Side-chain substitutions in a minibinder against a Streptomyces DksA/TraR zinc finger protein

The target is a Streptomyces protein containing a DksA/TraR C4-type zinc finger, and the sequence used here may be a single domain of it. The binding site is mostly helical. It mixes exposed hydrophobic side chains with many arginines and glutamates, and takes in a short loop toward the C-terminal end. All structures and binding outcomes described here are computed predictions, and none comes from an experiment.

Target sequence: MVNQQIIGDPGTRLSPEDLAALRENLREQRLFREEQLRRITARPTGDGPEPGRGTAERTEVAVRLAASARMVLADVEAALDRMDEGTYGSCHLCRGPVARERLLIVPQARYCARCQQVREAGR

Starting binder, 68 residues in three helices: GALKKLHLAHEKLQVKAIDNEKDAEKYFEEFLEKAKEAKKKVDPDSQEIIDMMIALFSNFYNFIKKHQ

Computed backbone of the complex, before any changes:
Amino acid sequence: MVNQQIIGDPGTRLSPEDLAALRENLREQRLFREEQLRRITARPTGDGPEPGRGTAERTEVAVRLAASARMVLADVEAALDRMDEGTYGSCHLCRGPVARERLLIVPQARYCARCQQVREAGR
Amino acid sequence: GALKKLHLAHEKLQVKAIDNEKDAEKYFEEFLEKAKEAKKKVDPDSQEIIDMMIALFSNFYNFIKKHQ
């Protein structure tokens, strides 16, 4: 096999081994987030038999953690769909590649690092 | 309160760990220390939420560590 010089930009290319590992990581994240969400939403909190000084605060933080978990879970499921469709690794804002090193850390990422920073600064 | 402050630190330190991967262990250890102190100040039900935050940061940190 002599065609390795024809392979695209190494900074944006995911090997078959990378894709298999990322898919496995996304499936593990899905299970992890589903379990965390179940635990957060099934807890007897604000209405418990012992309402305390922290009940409202505990409820607020639990709601925020649940909302975050739902957002990440949705992103994870969408990322798995993109792998199935062959479109995984493209930034949703600029359509350029999401760096391999970023995907290894945040496999559900929709935006490259630059576009993520722009979104956060525009906040 | 102590729980809301910890949740804010949870979000901020995760962002710092992504942006500064070489220092990710430092930010994770900082979060663990803050969580340990917060657990001393809150009721058992709130301690359980802190444990969930620890599990979330730990899962996230493991992804960062694999690629250092």

The starting binder meets the target mainly through helices 1 and 3. On helix 1, binder L3, K4 and H7 lie along the target stretch from E57 to L65. Helix 3 runs from target R43 and R58, past F32, to L104 and I105. Substitutions always refer to the binder, and each variant is made from the running best and compared with it.

The first variant is F63N, near the end of helix 3, where the phenylalanine rests against target N25, Q29, I105 and P107. It is predicted to bind better and becomes the running best. The asparagine still touches target I105 and forms hydrogen bonds to its backbone and to target N25. Elsewhere, binder F60 reaches target V106, while binder L56 and N59 leave target F32. A small amide probably suits this spot because it can satisfy polar groups that a phenyl ring only covers.

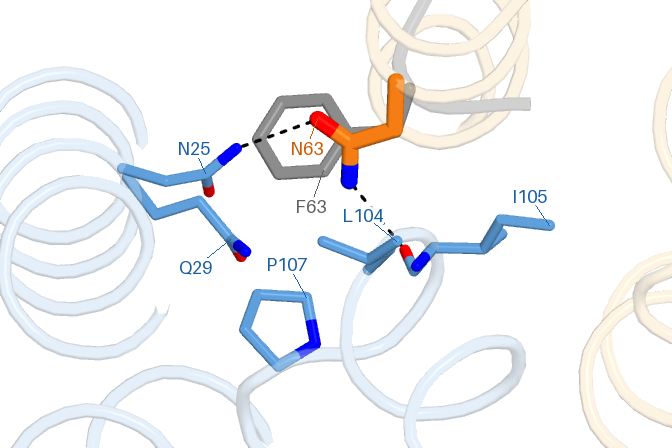
Close-up of F63N, with the old side chain in gray, the new one in orange, and target N25, Q29, L104, I105 and P107 in blue. These views use one predicted model apiece and draw its polar contacts as dashes; the text counts only contacts that most of the models share.

E21R reverses a charge in the loop after helix 1, where the glutamate touches target I105 and forms a salt bridge with target R102. The variant ranks about the same and is not kept. The arginine gives up those contacts for a backbone hydrogen bond with target E101. Helix 1 gains contacts with target A113 and Q116, but binder N63 loses its hold on target I105, so gains and losses may cancel.

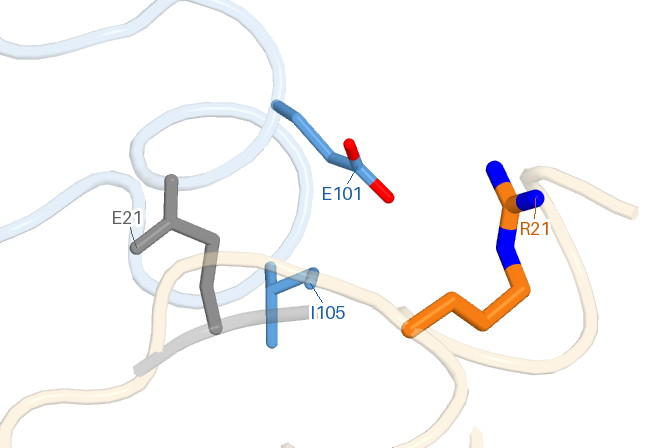
Close-up of E21R with target E101 and I105, the old binder laid onto the new pose.

N63Y replaces the asparagine that hydrogen-bonds to target N25 and the I105 backbone. The calculation strongly disfavors it. The tyrosine touches both target residues but bonds instead to the backbone of target L104, and binder F60 parts from target V106. With both aromatic residues ranking below asparagine, position 63 seems to need a compact polar group, for which a hydroxyl at the end of a ring is a poor substitute.

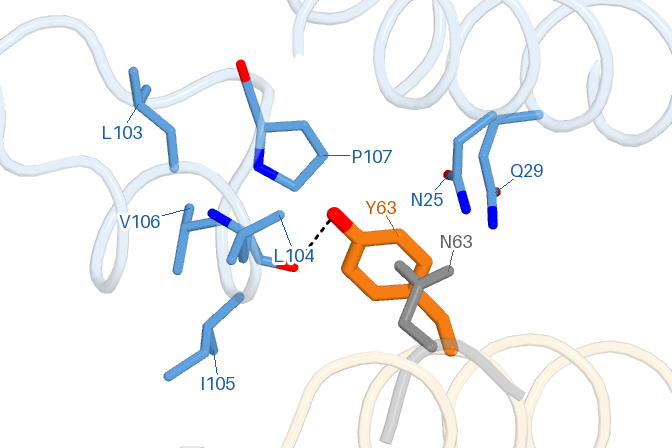
Close-up of N63Y among target N25, Q29 and L103 through P107.

G1R/A55Q/H67S changes the N-terminal glycine, which has a backbone hydrogen bond with target E57, and two helix 3 residues, the alanine against target F32 and the histidine against target L104. This variant ranks far lower. All these contacts survive, and the glutamine adds a hydrogen bond to target R39 while the serine reaches target I105. However, binder N63 loses target I105, backbone bond included, and binder F60 loses target V106. That disturbance may contribute, although E21R tolerates a similar loss at position 63, and no single substitution can be blamed.

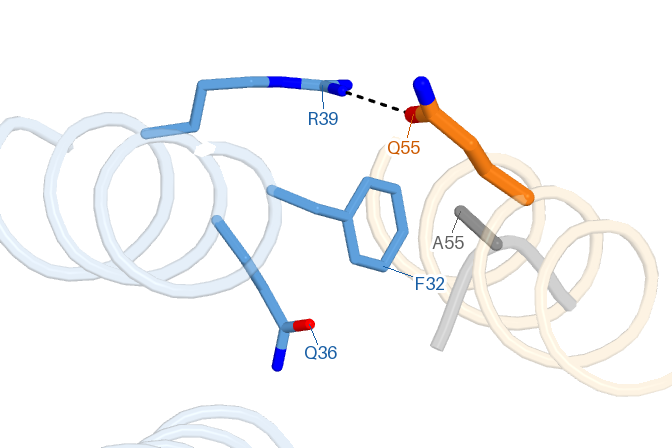
Close-up of A55Q with target F32, Q36 and R39.

F60P puts a proline into helix 3 in place of a ring that leans on target V106. Predicted binding is about unchanged, and the running best stands. The proline only grazes target I105, and binder L56 picks up target A69. The ring appears dispensable, though the contacts do not explain why a residue that usually strains helices costs so little here.

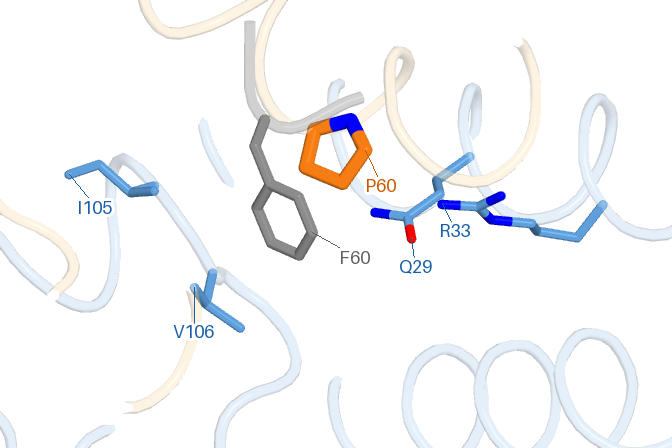
Close-up of F60P with target Q29, R33, I105 and V106.

I18P places a proline late in helix 1, where the isoleucine touches target Q116 and has a backbone hydrogen bond with target R102. The variant is predicted to bind far worse. The calculation cannot place this binder on the target with confidence, so there are no new contacts to interpret. Proline lacks the amide hydrogen used in helical bonding and may distort this turn, but loss of the isoleucine side chain could also matter.

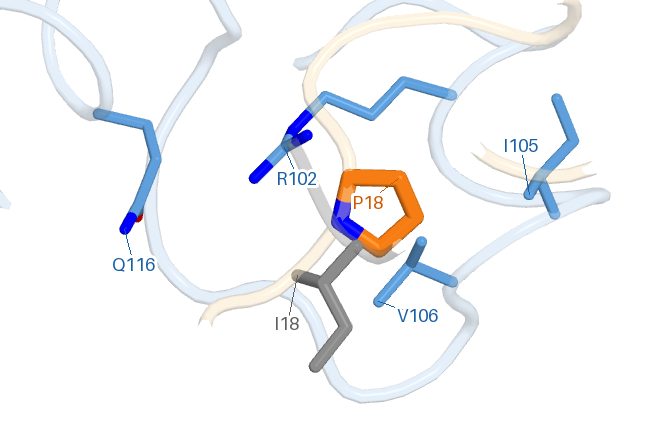
Close-up of I18P with target R102, I105, V106 and Q116.

V15D swaps a helix 1 valine that contacts target E120 for an acid. The calculation has no clear preference, and the valine stays. The aspartate sits near the like charge of target E120 with little apparent penalty, perhaps because solvent screens the repulsion.

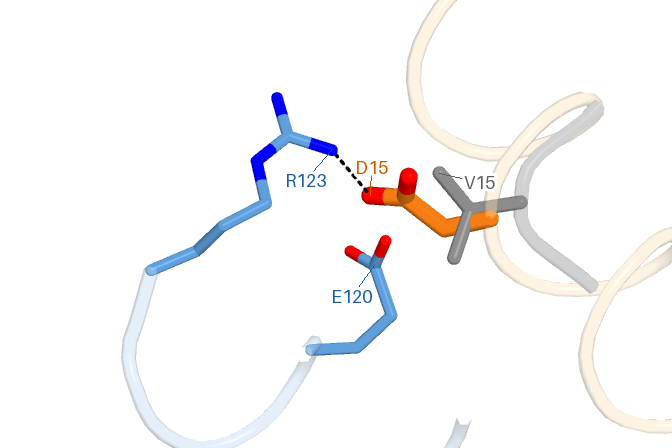
Close-up of V15D with target E120 and R123.

D19H alters a helix 1 aspartate that lies near target E120 and meets target Q117, partly through a backbone hydrogen bond. It ranks about level with the running best and is set aside. The histidine touches target Q116, Q117 and E120 and hydrogen-bonds to the last. As with V15D, changing the charge beside target E120 has little effect, which suggests that this edge of the site is permissive.

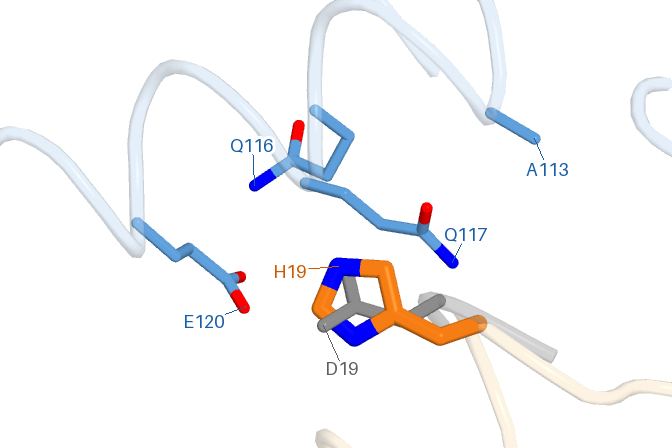
Close-up of D19H with target A113, Q116, Q117 and E120.

E21P returns to the loop glutamate that pairs with target R102 and touches target I105. It is strongly favored by the calculation, and the running best now carries E21P/F63N. The proline keeps only the contact with target I105. Binder I18 settles against target V106, and binder L56 and N59 regain target F32, while binder F60 leaves target V106 and binder N63 sits less closely against target I105. Arginine also removes the acid at this position, without benefit, so the gain probably comes from proline itself, whose ring may stiffen the loop in a shape that seats the binder well.

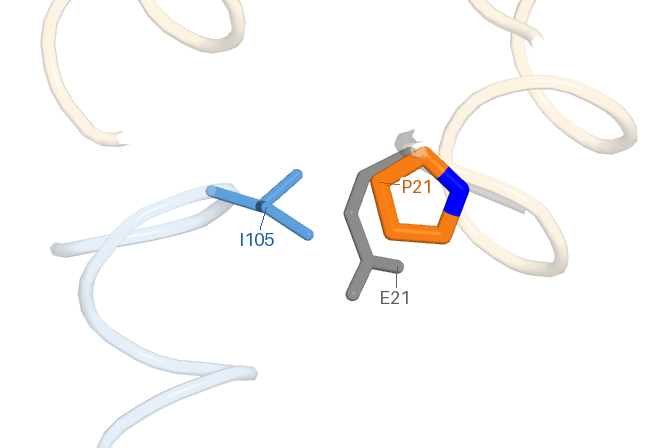
Close-up of E21P with target I105, the old binder laid onto the new pose.

L3D changes the start of helix 1, where the leucine nestles among target E57, R58 and V61 and has a backbone hydrogen bond with E57. The variant ranks far lower. The aspartate makes only marginal contact with target V61, binder K4 loses its backbone bond with target E57, and binder I49 separates from target R58. A short, charged side chain is probably a poor match for the valine and the aliphatic stems that the leucine covers.

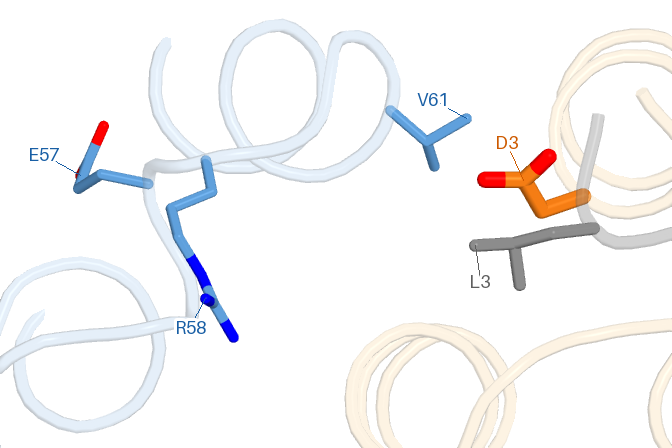
Close-up of L3D with target E57, R58 and V61.

Next door, A2K lengthens a residue that just brushes target E57. Predicted binding hardly moves, so the alanine is retained. The lysine is no more engaged than its predecessor, although binder S46 comes to rest against target R58. Position 2 likely points away from the interface.

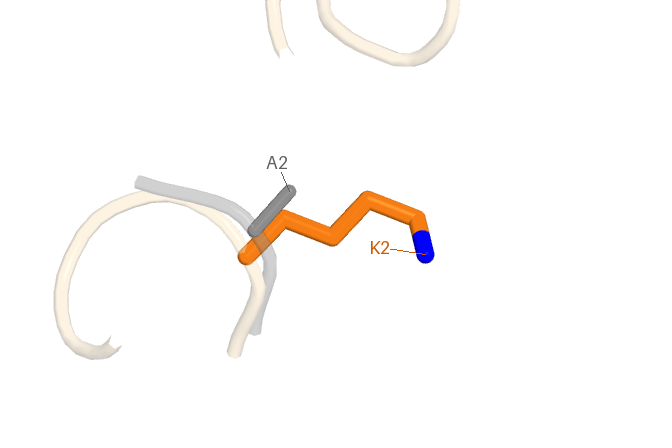
Close-up of A2K, with no target residue near enough to be drawn.

S46E replaces a serine early in helix 3 that hydrogen-bonds to target R58. It is neither favored nor disfavored, and is not carried forward. The glutamate lies against that arginine without forming a salt bridge, while binder D43 loses its bridge to it and binder D45 loses contact. The added acid seems merely to displace existing partners.

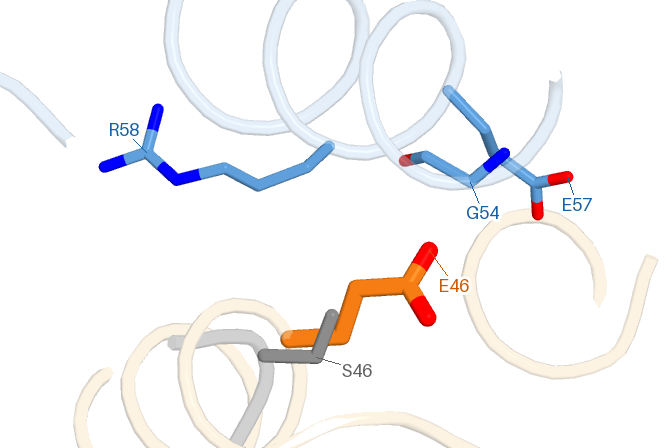
Close-up of S46E with target G54, E57 and R58.

H7L/M52D/N59L spans both contact helices. The histidine lies on target V61, R64 and L65, the methionine on target R39, I40 and R43, and the asparagine touches target F32 while hydrogen-bonding to target Q29. The combination is predicted to bind far worse. Binder L7 keeps the histidine's partners, binder D52 has only a salt bridge with target R43, and binder L59 touches target E28 and F32 without the hydrogen bond. A bridge forms between binder E11 and target R64, and another breaks between binder K66 and target E28. Lost hydrophobic cover over target I40 is a plausible cause, but the substitutions are not tested separately.

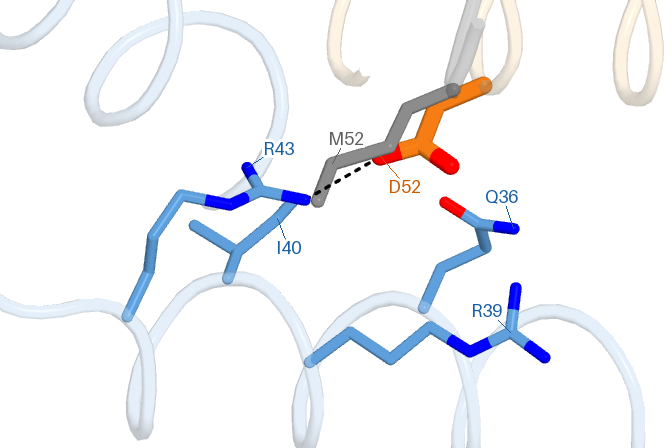
Close-up of M52D with target Q36, R39, I40 and R43.

K4L/H7F/D45E alters the same histidine, a helix 1 lysine that touches target E57 and bridges to target E60, and a helix 3 aspartate that meets target R43 and R58. The rank is about the same, leaving the running best in place. The leucine trades target E60 for V61, the phenylalanine keeps the histidine's neighbors, and the glutamate bridges to target R58 but approaches the like charge of target D47. These exchanges may offset one another, or each may be minor.

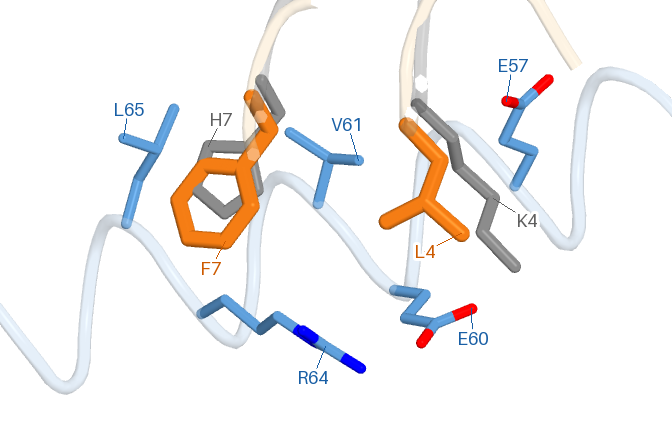
Close-up of K4L/H7F with target E57, E60, V61, R64 and L65.

N59W enlarges the helix 3 asparagine that bonds to target Q29 and touches target F32. The calculation rates it about equal, and the asparagine remains. The tryptophan lies against both target residues without the hydrogen bond, so its broader surface may make up for the lost polar contact.

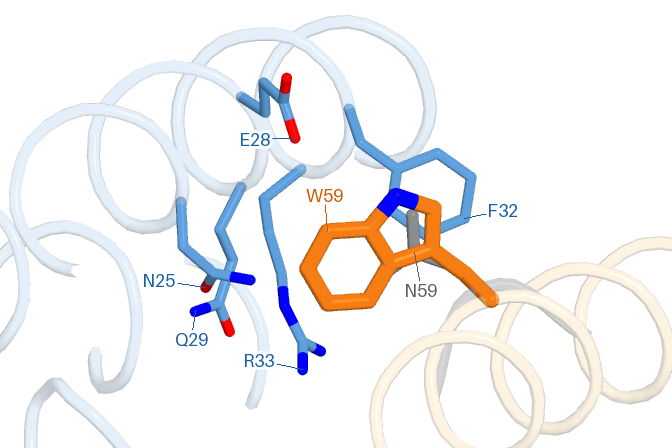
Close-up of N59W with target N25, E28, Q29, F32 and R33.

L3Y puts an aromatic ring in place of the leucine that contacts target E57, R58 and V61. It is strongly disfavored. The tyrosine still touches target E57 and R58 but loses V61 and the backbone hydrogen bond. Binder I49 gains target A62, while binder D45 and L56 lose target R58 and Q36, respectively. Taken with L3D, this suggests that the position depends on both the nonpolar character and the shape of leucine.

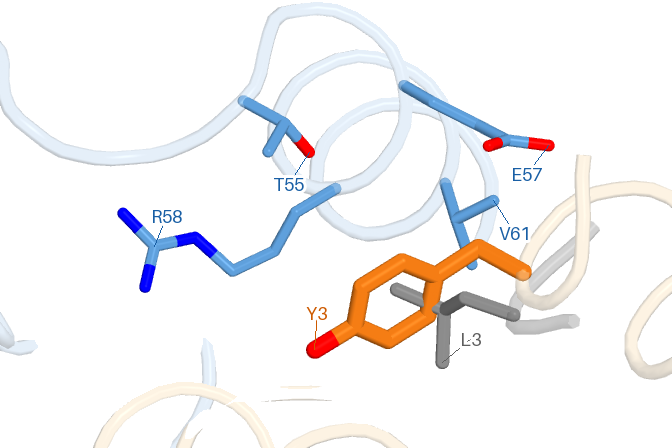
Close-up of L3Y with target T55, E57, R58 and V61.

E30K reverses a charge on helix 2, where the glutamate has no lasting contact with the target. The variant is predicted to bind about as well and is not kept. The lysine finds no steady partner either, which probably explains the indifference.

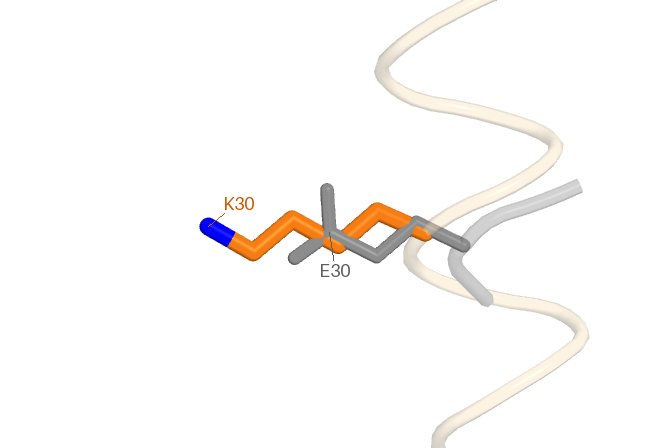
Close-up of E30K, with no target residue close enough to show.

V15K/M52I/F60I changes a helix 1 valine that now has no stable target contact, the helix 3 methionine on target R39, I40 and R43, and a phenylalanine that now only skims target I105. It ranks higher and becomes the running best. Binder K15 forms a salt bridge with target E120, binder I52 keeps target R39 and I40 covered, and binder I60 lightly touches target R33. Binder E48 gains a bridge to target R39, and binder A55 and L56 gain target F32 and R33, respectively, while binder K66 loses its bridge to target E28. The new charge pairs and a closer fit along helix 3 may both help, but the credit cannot be divided among the substitutions.

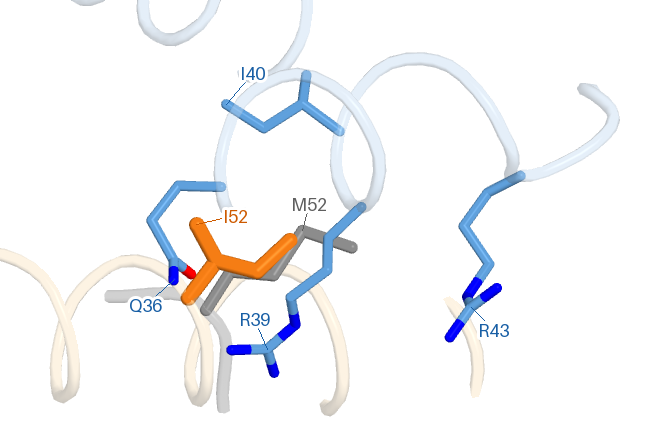
Close-up of M52I with target Q36, R39, I40 and R43.

The best design overall carries V15K/E21P/M52I/F60I/F63N. It is predicted to bind far better than the start, and its interface is modelled with confidence.

Final sequence: GALKKLHLAHEKLQKKAIDNPKDAEKYFEEFLEKAKEAKKKVDPDSQEIIDIMIALFSNIYNNIKKHQ

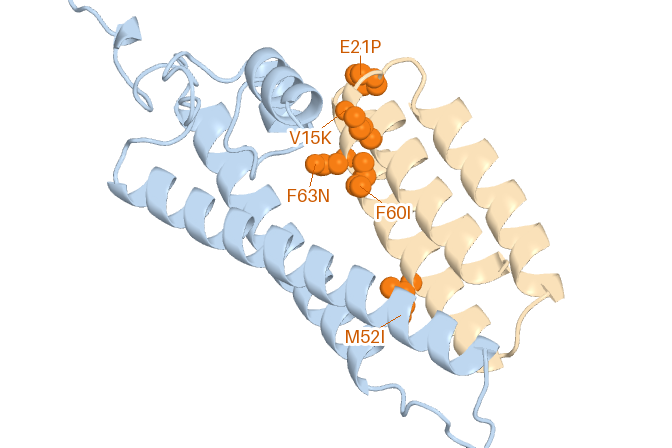
The whole final complex, with the target in pale blue, the binder in pale orange, and side chains that differ from the start as orange spheres.

Against this target, the predictions favor two contact helices held at both ends of the site. At one end, binder position 3 prefers leucine against target E57, R58 and V61, with binder H7 and M53 nearby on target L65. At the other, binder position 63 prefers a small amide that bonds to target N25 and the backbone of L104 and I105, and binder loop position 21 prefers proline beside target I105. Between them, binder I52, A55 and L56 lay nonpolar side chains over target I40 and F32, and binder D43 and E48 pair with target arginines. The case for a hydrophobic residue at binder position 52, and for lysine at 15, rests only on combined substitutions.

Binder positions 2, 19, 30, 46, 59 and 60 tolerate the single substitutions tried there without gaining from them. The predictions argue against aspartate or tyrosine at binder position 3, an aromatic ring at 63, proline at 18 and, less certainly, an acid at 52. An added hydrogen bond or salt bridge does not reliably raise the rank, so each is best weighed against the contacts it displaces.